Researcher: How does a small helical binder hold a surface where hydrophobic side chains lie among charged and polar ones? That is the problem posed by this site on adenylyl-sulfate kinase from Candidatus Dojkabacteria.

The target sequence is: MKISKPFCLWFTGLPSSGKTTTALALKDKFTESGINIVHLDGDVVRKGLNSDLGLSKEDREENNRRVIHVSEIVVGSGIPVISSFISPYKSTRDFAKLTIPNYIEVFVNTPLKECERRDVKGLYAKARAGEIKGLTGYDDPYEEPLAADIILDTVDHDLEENMIQIISFLRQQNFIN

The starting binder, 72 residues long, is: SEEERRQKFIERLKVLKQMFKELGMEEFVNAAEKVLERLENGDYLSKYFPLEVIEALIDIFKDKAEQALKAQ

Structure prediction before any mutation:
């Protein structure tokens, strides 16, 4: 597997939707194929790029803007990017689409009730207990993408099936051979 | 100061660019050069490309160079 043209896979979805798990599995597959890929993950980015930012809406918007410009440079240089942020606002994703070359939106379409049941990081339990506020999709909005390039079903499809769907899209669109 | 940060970033990018050349990582050579061009042209002062974005790109480049050295 080789890169034919660079791309940005911009994952979006609710907390505990499976977007990070899918992004990491995909990153590992590219790395095994000898592809130098850049993965921008929320935890890593908050420690460096956005360490000066808080959790307000304005700070979340600035965080996303910084990630978008990092992605613009990296993809524009021939290096593929995987982005696994929640990115809850359509306006932010629209700006990403306009700014990042070869932007591919991946909607991890896991219903809220299933995300709550999975609760991988315990965030929904903490929100119910009042220990955290502003959890996307719980007490803050999540604006579902209207026209994502790839829509993943994590309820009826397993991780391998969802990875195959992404890889098949990339081949059909001539991003990889 | 911002000018001191700018000069420090230019120096680090030149080192990273040379490391990528020696490692044969052409796409990362191109990426480092694009960031250098933005710093030299003053584009880092815009709201779209602040020095914090430049610093993050340098950190990404450093991490990739370190990974490549460990793989040798």
């Amino acid at each position: 597997m080789k890169i034919s043209k660079p791309f940005c896979l911009w994952f979006t979805g609710l907390p505990s939707s499976g977007k990070t798990t899918t992004a990491l599995a995909l990153k590992d597959k590219f790395t095994e194929s000898g592809i130098n890929i850049v993965h921008l993950d929320g935890d890593v980015v908050r420690k460096g790029l956005n360490s000066d930012l808080g959790l307000s809406k304005e700070d979340r918007e600035e965080n996303n803007r910084r990630v978008i410009h990092v992605s613009e440079i990296v993809v524009g240089s021939g290096i593929p990017v995987i982005s696994s942020f929640i990115s809850p606002y359509k306006s932010t994703r629209d700006f990403a689409k306009l700014t990042i070359p070869n932007y591919i939106e991946v909607f991890v379409n896991t219903p809220l009730k299933e995300c709550e049941r999975r609760d991988v990081k315990g965030l929904y339990a903490k929100a119910r207990a009042g220990e955290i506020k502003g959890l996307t999709g719980y007490d803050d909005p999540y604006e579902e993408p209207l026209a994502a390039d790839i829509i993943l079903d994590t309820v009826d499809h397993d991780l391998e099936e969802n990875m195959i769907q992404i890889i098949s899209f990339l081949r059909q669109q001539n991003f990889i051979n | 100061s911002e000018e001191e940060r700018r000069q420090k970033f230019i120096e680090r990018l030149k080192v990273l660019k040379q490391m990528f050349k020696e490692l044969g990582m052409e796409e990362f050579v191109n990426a480092a050069e694009k960031v250098l061009e933005r710093l030299e042209n003053g584009d880092y002062l815009s709201k779209y490309f602040p020095l914090e974005v430049i610093e993050a790109l340098i950190d990404i480049f450093k991490d990739k160079a370190e990974q490549a050295l460990k793989a040798q």

Modeller: Every structure here is a computed model, and every binding outcome is a prediction, not a measurement. A target helix presents R66, H69, V70 and I73, with L49, V38 and I79 on neighbouring loops and a strand. The binder meets them with its second and third helices and the loop between. Each mutant is built on the best design so far, the incumbent, and compared with it.

Researcher: Is Y48S/A56M a gain, a loss or neutral for binding?

Modeller: A predicted gain, and it becomes the incumbent. In the binder's loop, serine still touches target H69 but gives up tyrosine's backbone hydrogen bond to it and the contact with target F95. On the third helix, alanine reached only target L49, whereas methionine also reaches R66 and V70. That wider coverage may explain the gain, though the changes come together.

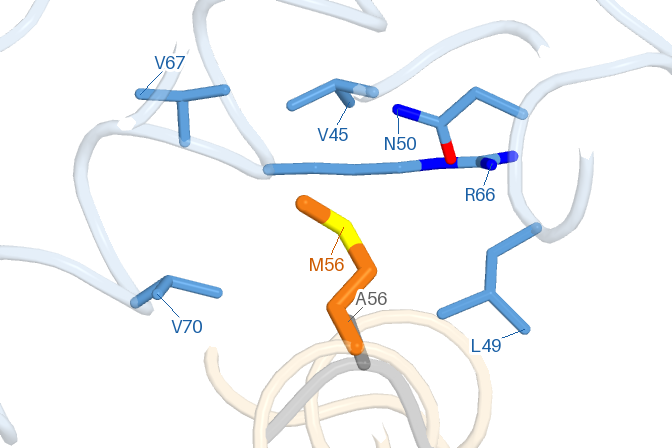
A56M near target L49, R66 and V70, with the old side chain gray, the new one orange and target residues blue. Each close-up shows one of several predicted models, with close polar atoms joined by dashes; the description keeps to bonds found in a majority of the models.

Researcher: Does E27K enhance binding?

Modeller: No, predicted binding is about the same, and the incumbent stays. On the second helix, lysine keeps glutamate's contact with target I79 and adds a hydrogen bond to the backbone of G78. Either charge seems acceptable here.

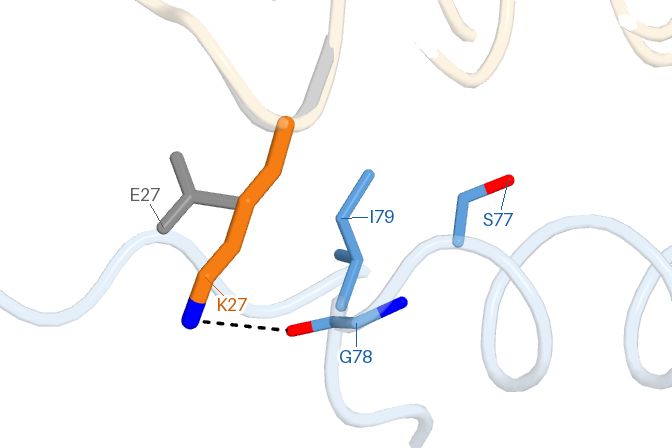
E27K beside target S77, G78 and I79.

Researcher: What does E27D/A31V do to the interaction?

Modeller: It is predicted to loosen it greatly. Aspartate still meets target I79. Valine presses against target S77 and I79, which alanine only grazed, and binder M56 loses target L49. A branched side chain may crowd the second helix's approach, but its effect cannot be separated from aspartate's.

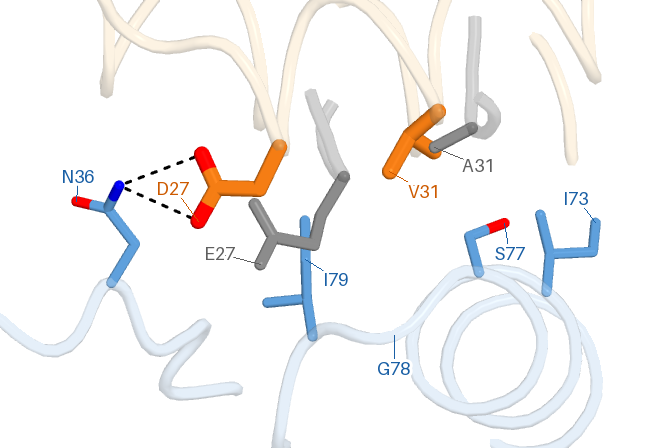
E27D and A31V near target N36, S77 and I79.

Researcher: How would you label F28T/S48N?

Modeller: A large predicted loss. Binder F28 lay against target N36, V38 and I79, and S48 against H69. The mutant has no reliable modelled arrangement, so its contacts are unknown. Losing the broad aromatic ring is a plausible cause, though not an isolated one.

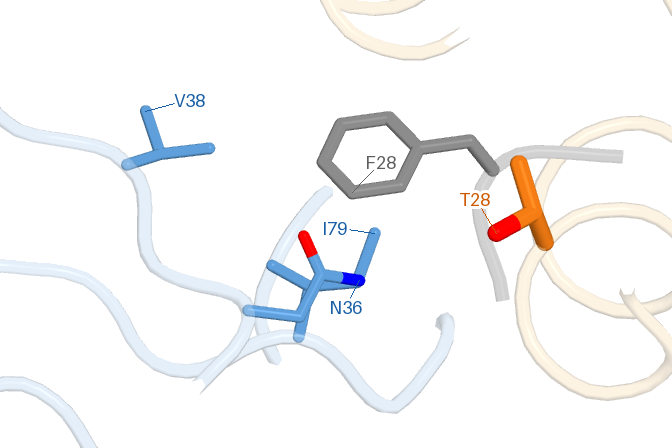
F28T with target N36, V38 and I79.

Researcher: Does A31L improve binding?

Modeller: No, it reduces predicted binding. Leucine reaches target I73, V74, S77 and I79, much more than alanine did, and binder E27 gains a hydrogen bond to target N36. More contact need not mean a better fit. With both valine and leucine appearing in poorer designs, I infer that this spot has little spare room.

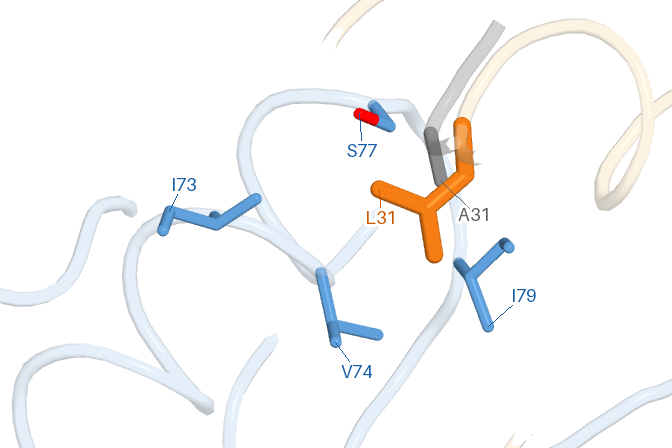
A31L among target I73, V74, S77 and I79.

Researcher: What does K64M do?

Modeller: It tightens the predicted interaction and is carried forward. On the third helix, lysine hydrogen-bonded to the backbone of target I37 and leaned on V38. Methionine drops that bond, keeps V38 and adds N36. An uncharged side chain probably sits more easily against the valine, since burying a charge costs favourable interactions with water.

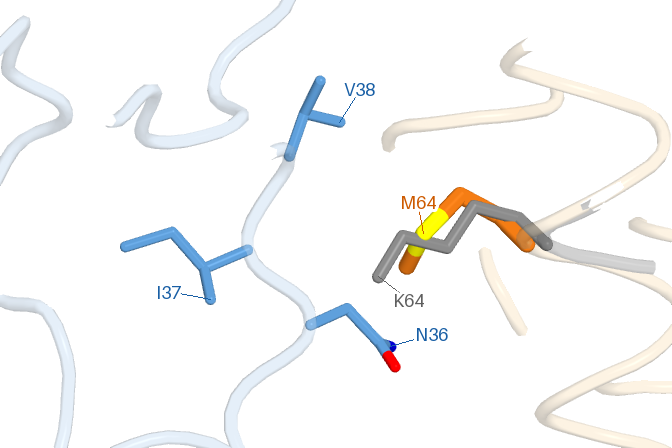
K64M beside target N36, I37 and V38.

Researcher: Gain, loss or neutral for S48T?

Modeller: Neutral in the predictions, so serine stays. Both small hydroxyl side chains rest against target H69, and threonine's extra methyl finds no new partner.

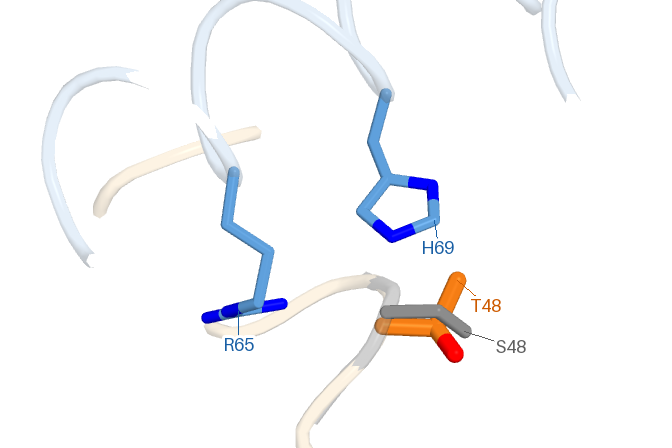
S48T near target R65 and H69.

Researcher: Does F49I/V53A strengthen binding?

Modeller: No, it is predicted to weaken it. Isoleucine in the loop keeps phenylalanine's contact with target I73 and adds H69, while alanine on the third helix keeps target R66 but loses H69. Binder S48 also leaves H69, and M64 leaves target N36 and V38. Shrinking two central hydrophobic residues may shift the whole binder.

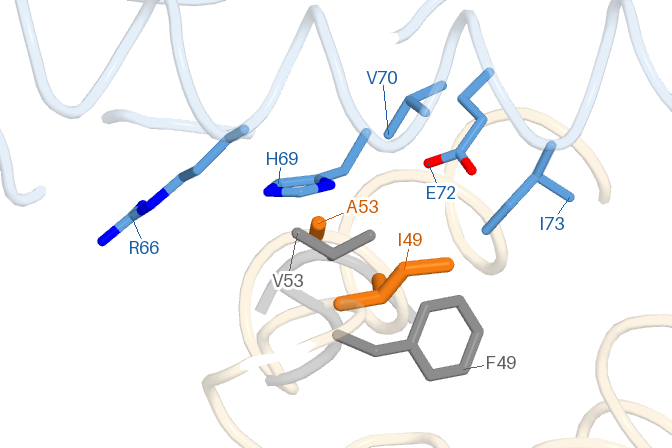
F49I and V53A facing target R66, H69 and I73.

Researcher: What happens to the interaction with F28M/S48D?

Modeller: It loosens greatly in the model. Of phenylalanine's target partners, N36, V38 and I79, methionine retains only I79. Aspartate still touches target H69 but brings a charge. Both replacements of binder F28 accompany large losses, suggesting that the ring matters, although position 48 changes each time too.

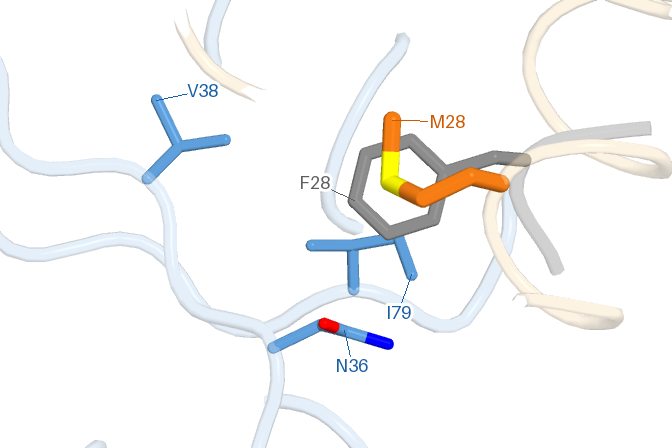
F28M with target N36, V38 and I79.

Researcher: How do you label M25G/M64Y?

Modeller: A large predicted loss. Glycine gives up the binder loop's faint contact with target N36. Tyrosine keeps N36 but trades target V38 for I79, and binder K34 loses its hydrogen bond to the backbone of target G76. The large ring may fit poorly, or glycine may make the loop too flexible.

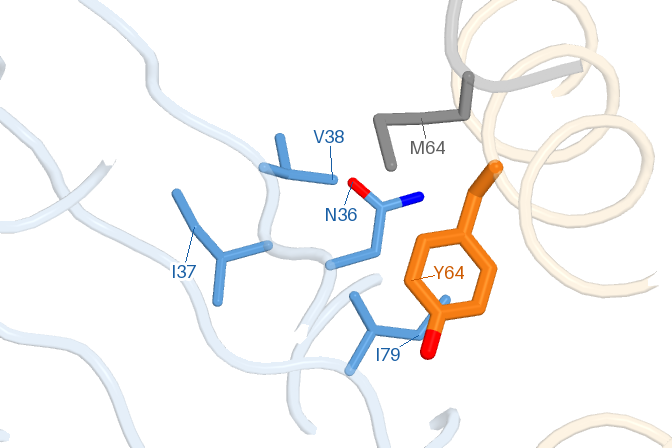
M64Y near target N36, V38 and I79.

Researcher: Does M25N/V53D enhance binding?

Modeller: No, predicted binding falls sharply. Asparagine, like methionine, only brushes target N36. Aspartate replaces valine's packing against target R66 and H69 with a salt bridge to R65 and a hydrogen bond to H69, while binder M64 loses target N36 and V38. Those polar bonds may not repay the cost of putting a carboxylate in a nonpolar position.

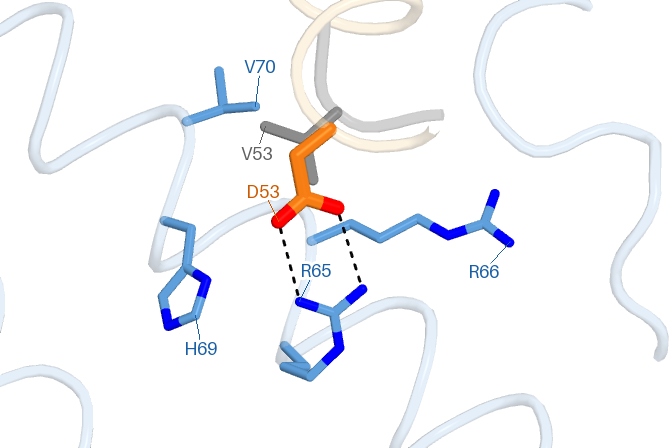
V53D facing target R65, R66 and H69.

Researcher: What does M56N do?

Modeller: It loosens the predicted interaction. In the incumbent, methionine spans target L49, N50, R66 and V70. Asparagine keeps V70 and hydrogen-bonds to N50, but loses the other two. This single change supports the idea that the position needs a long, nonpolar side chain.

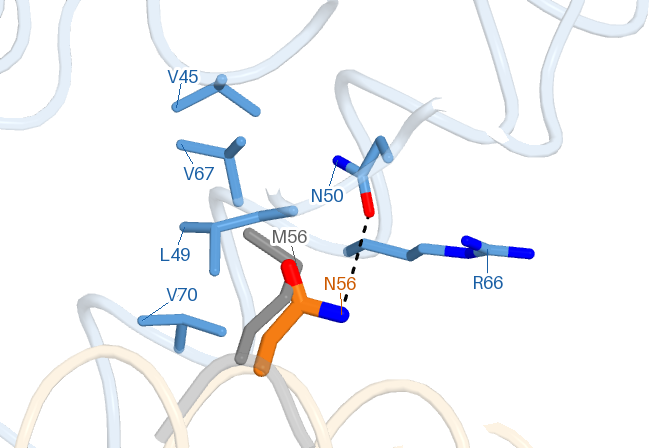
M56N among target L49, N50, R66 and V70.

Researcher: Is M25L/E27Q a gain, a loss or neutral?

Modeller: A predicted loss. Leucine just grazes target N36, as before, and glutamine keeps target I79 while bonding to the backbone of G78. These local contacts do not explain the result, though binder M64 again comes away from target N36 and V38.

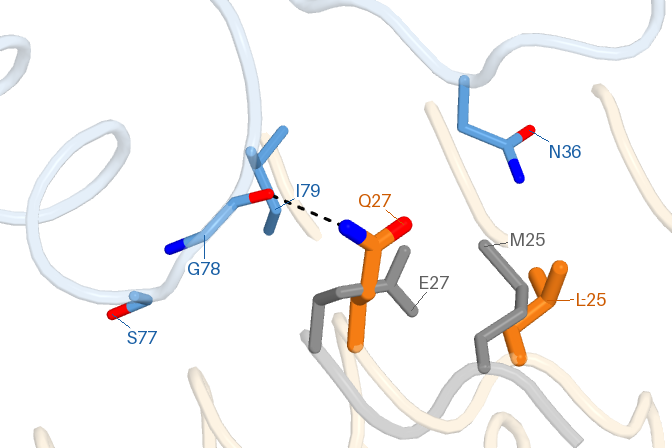
M25L and E27Q near target N36, G78 and I79.

Researcher: Does E55Y/M64H enhance binding?

Modeller: Yes, predicted binding improves, and this is the new incumbent. Both changes lie on the third helix. Tyrosine lightly touches target L49, where glutamate had no stable contact. Histidine keeps target V38 but not N36. Binder K34 swaps its hydrogen bond to target G76 for packing on G76 and S77, and M56 loses target R66. The contacts give no clear explanation, and neither change can take the credit alone.

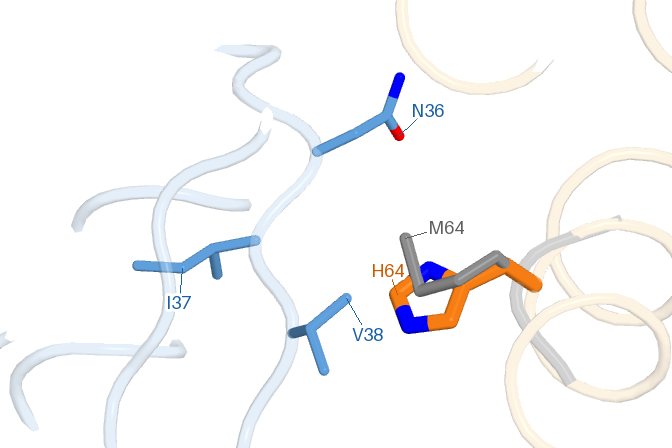
M64H beside target N36, I37 and V38.

Researcher: What does K47P/V53I do to the interaction?

Modeller: It is expected to loosen it. In the loop, lysine skimmed target R65 and H69, and with proline the backbone hydrogen-bonds to R65. Isoleucine keeps target R66 but exchanges V70 for H69, and binder E52 loses its salt bridge to R66. The extra bulk may disturb the fit against the target helix.

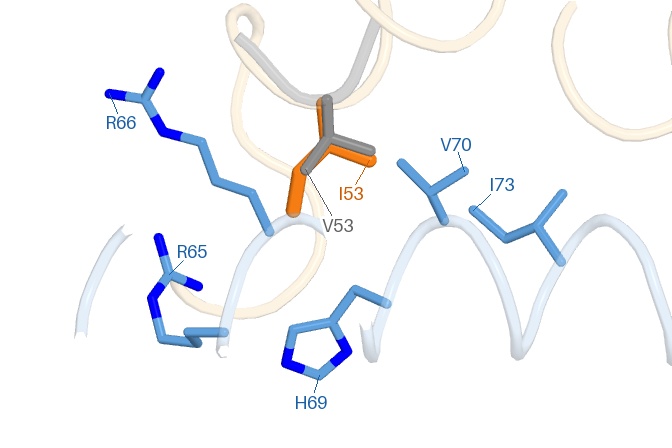
V53I facing target R66, H69 and V70.

Researcher: How would you label M25R/E27D?

Modeller: A predicted loss. Both new residues hydrogen-bond to target N36, which methionine scarcely reached. The shorter aspartate keeps target I79 but loses G78. Extra bonds at this edge may gain little because water can supply them too.

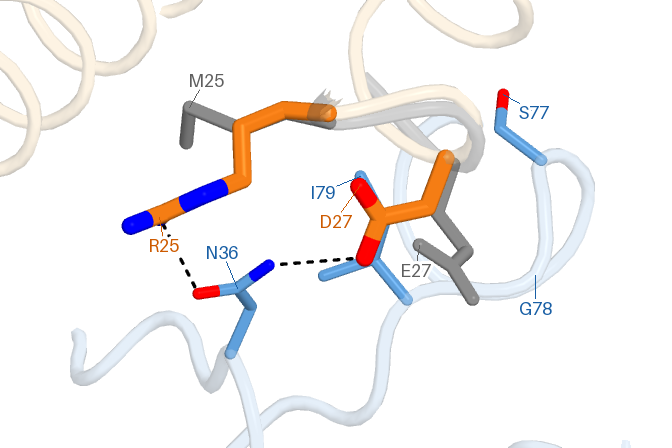
M25R and E27D near target N36, G78 and I79.

Researcher: Does K47P/P50S improve binding?

Modeller: No, predicted binding is essentially unaltered, and the incumbent stays. The backbone at binder position 47 again bonds to target R65, and serine brushes R65 where proline had no lasting contact. The salt bridge from binder E52 to target R66 disappears here too, so losing it need not be costly. That points tentatively to V53I in the earlier pair.

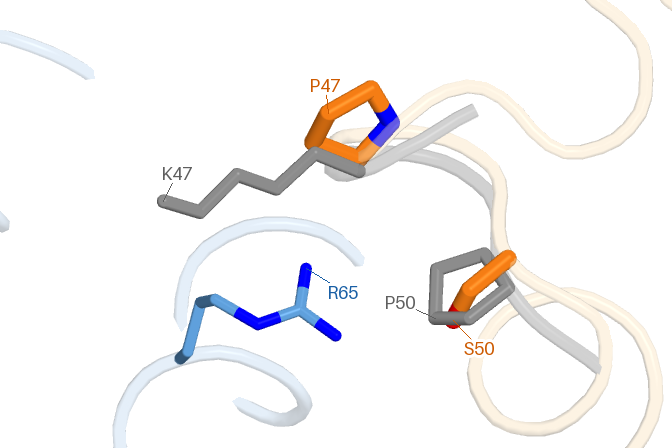
K47P and P50S beside target R65.

Researcher: What does V35Y/D59E do?

Modeller: It greatly loosens the predicted interaction. On the second helix, tyrosine presses on target I73, which valine hardly touched. On the third, glutamate keeps aspartate's contact with target L49. Binder L57 loses I73, and E52 loses its salt bridge. Tyrosine may be displacing the existing packing, though it is not tested alone.

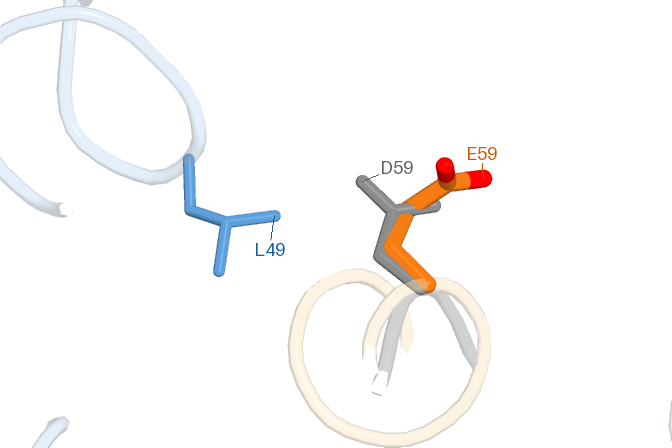
D59E beside target L49.

Researcher: Which design comes out best overall?

Modeller: The one carrying Y48S/E55Y/A56M/K64H. Its predicted binding is far better than the starting binder's, and its interface is modelled with confidence.

Its sequence is: SEEERRQKFIERLKVLKQMFKELGMEEFVNAAEKVLERLENGDYLSKSFPLEVIYMLIDIFKDHAEQALKAQ

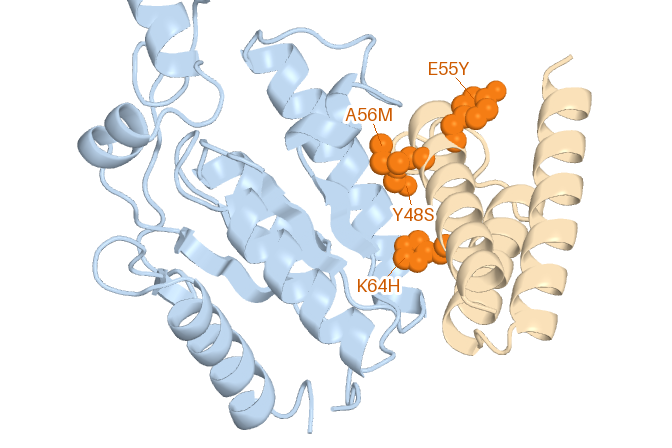
The final complex, with the target pale blue, the binder pale orange and side chains that differ from the start as orange spheres.

Researcher: What does this target want from a binder?

Modeller: The predictions favor a closely fitted, largely nonpolar interface. Binder F49, V53 and L57 cover target R66, V70 and I73, and I60 covers V38 and L40. Position 56 does best with methionine's long reach to target L49 and V70, and position 28 appears to need a broad ring across N36, V38 and I79. At binder position 64, methionine beats lysine against target V38, and histidine does better still when paired with Y55. Serine or threonine serves at position 48, and position 27 accepts glutamate or lysine.

The predictions argue against enlarging binder A31 or making position 56 short and polar. Less certainly, because those changes come in pairs, they disfavor replacing M25, F28 or V53, shortening E27, or putting tyrosine at 35 or 64. New hydrogen bonds and salt bridges are no reliable substitute for that packing.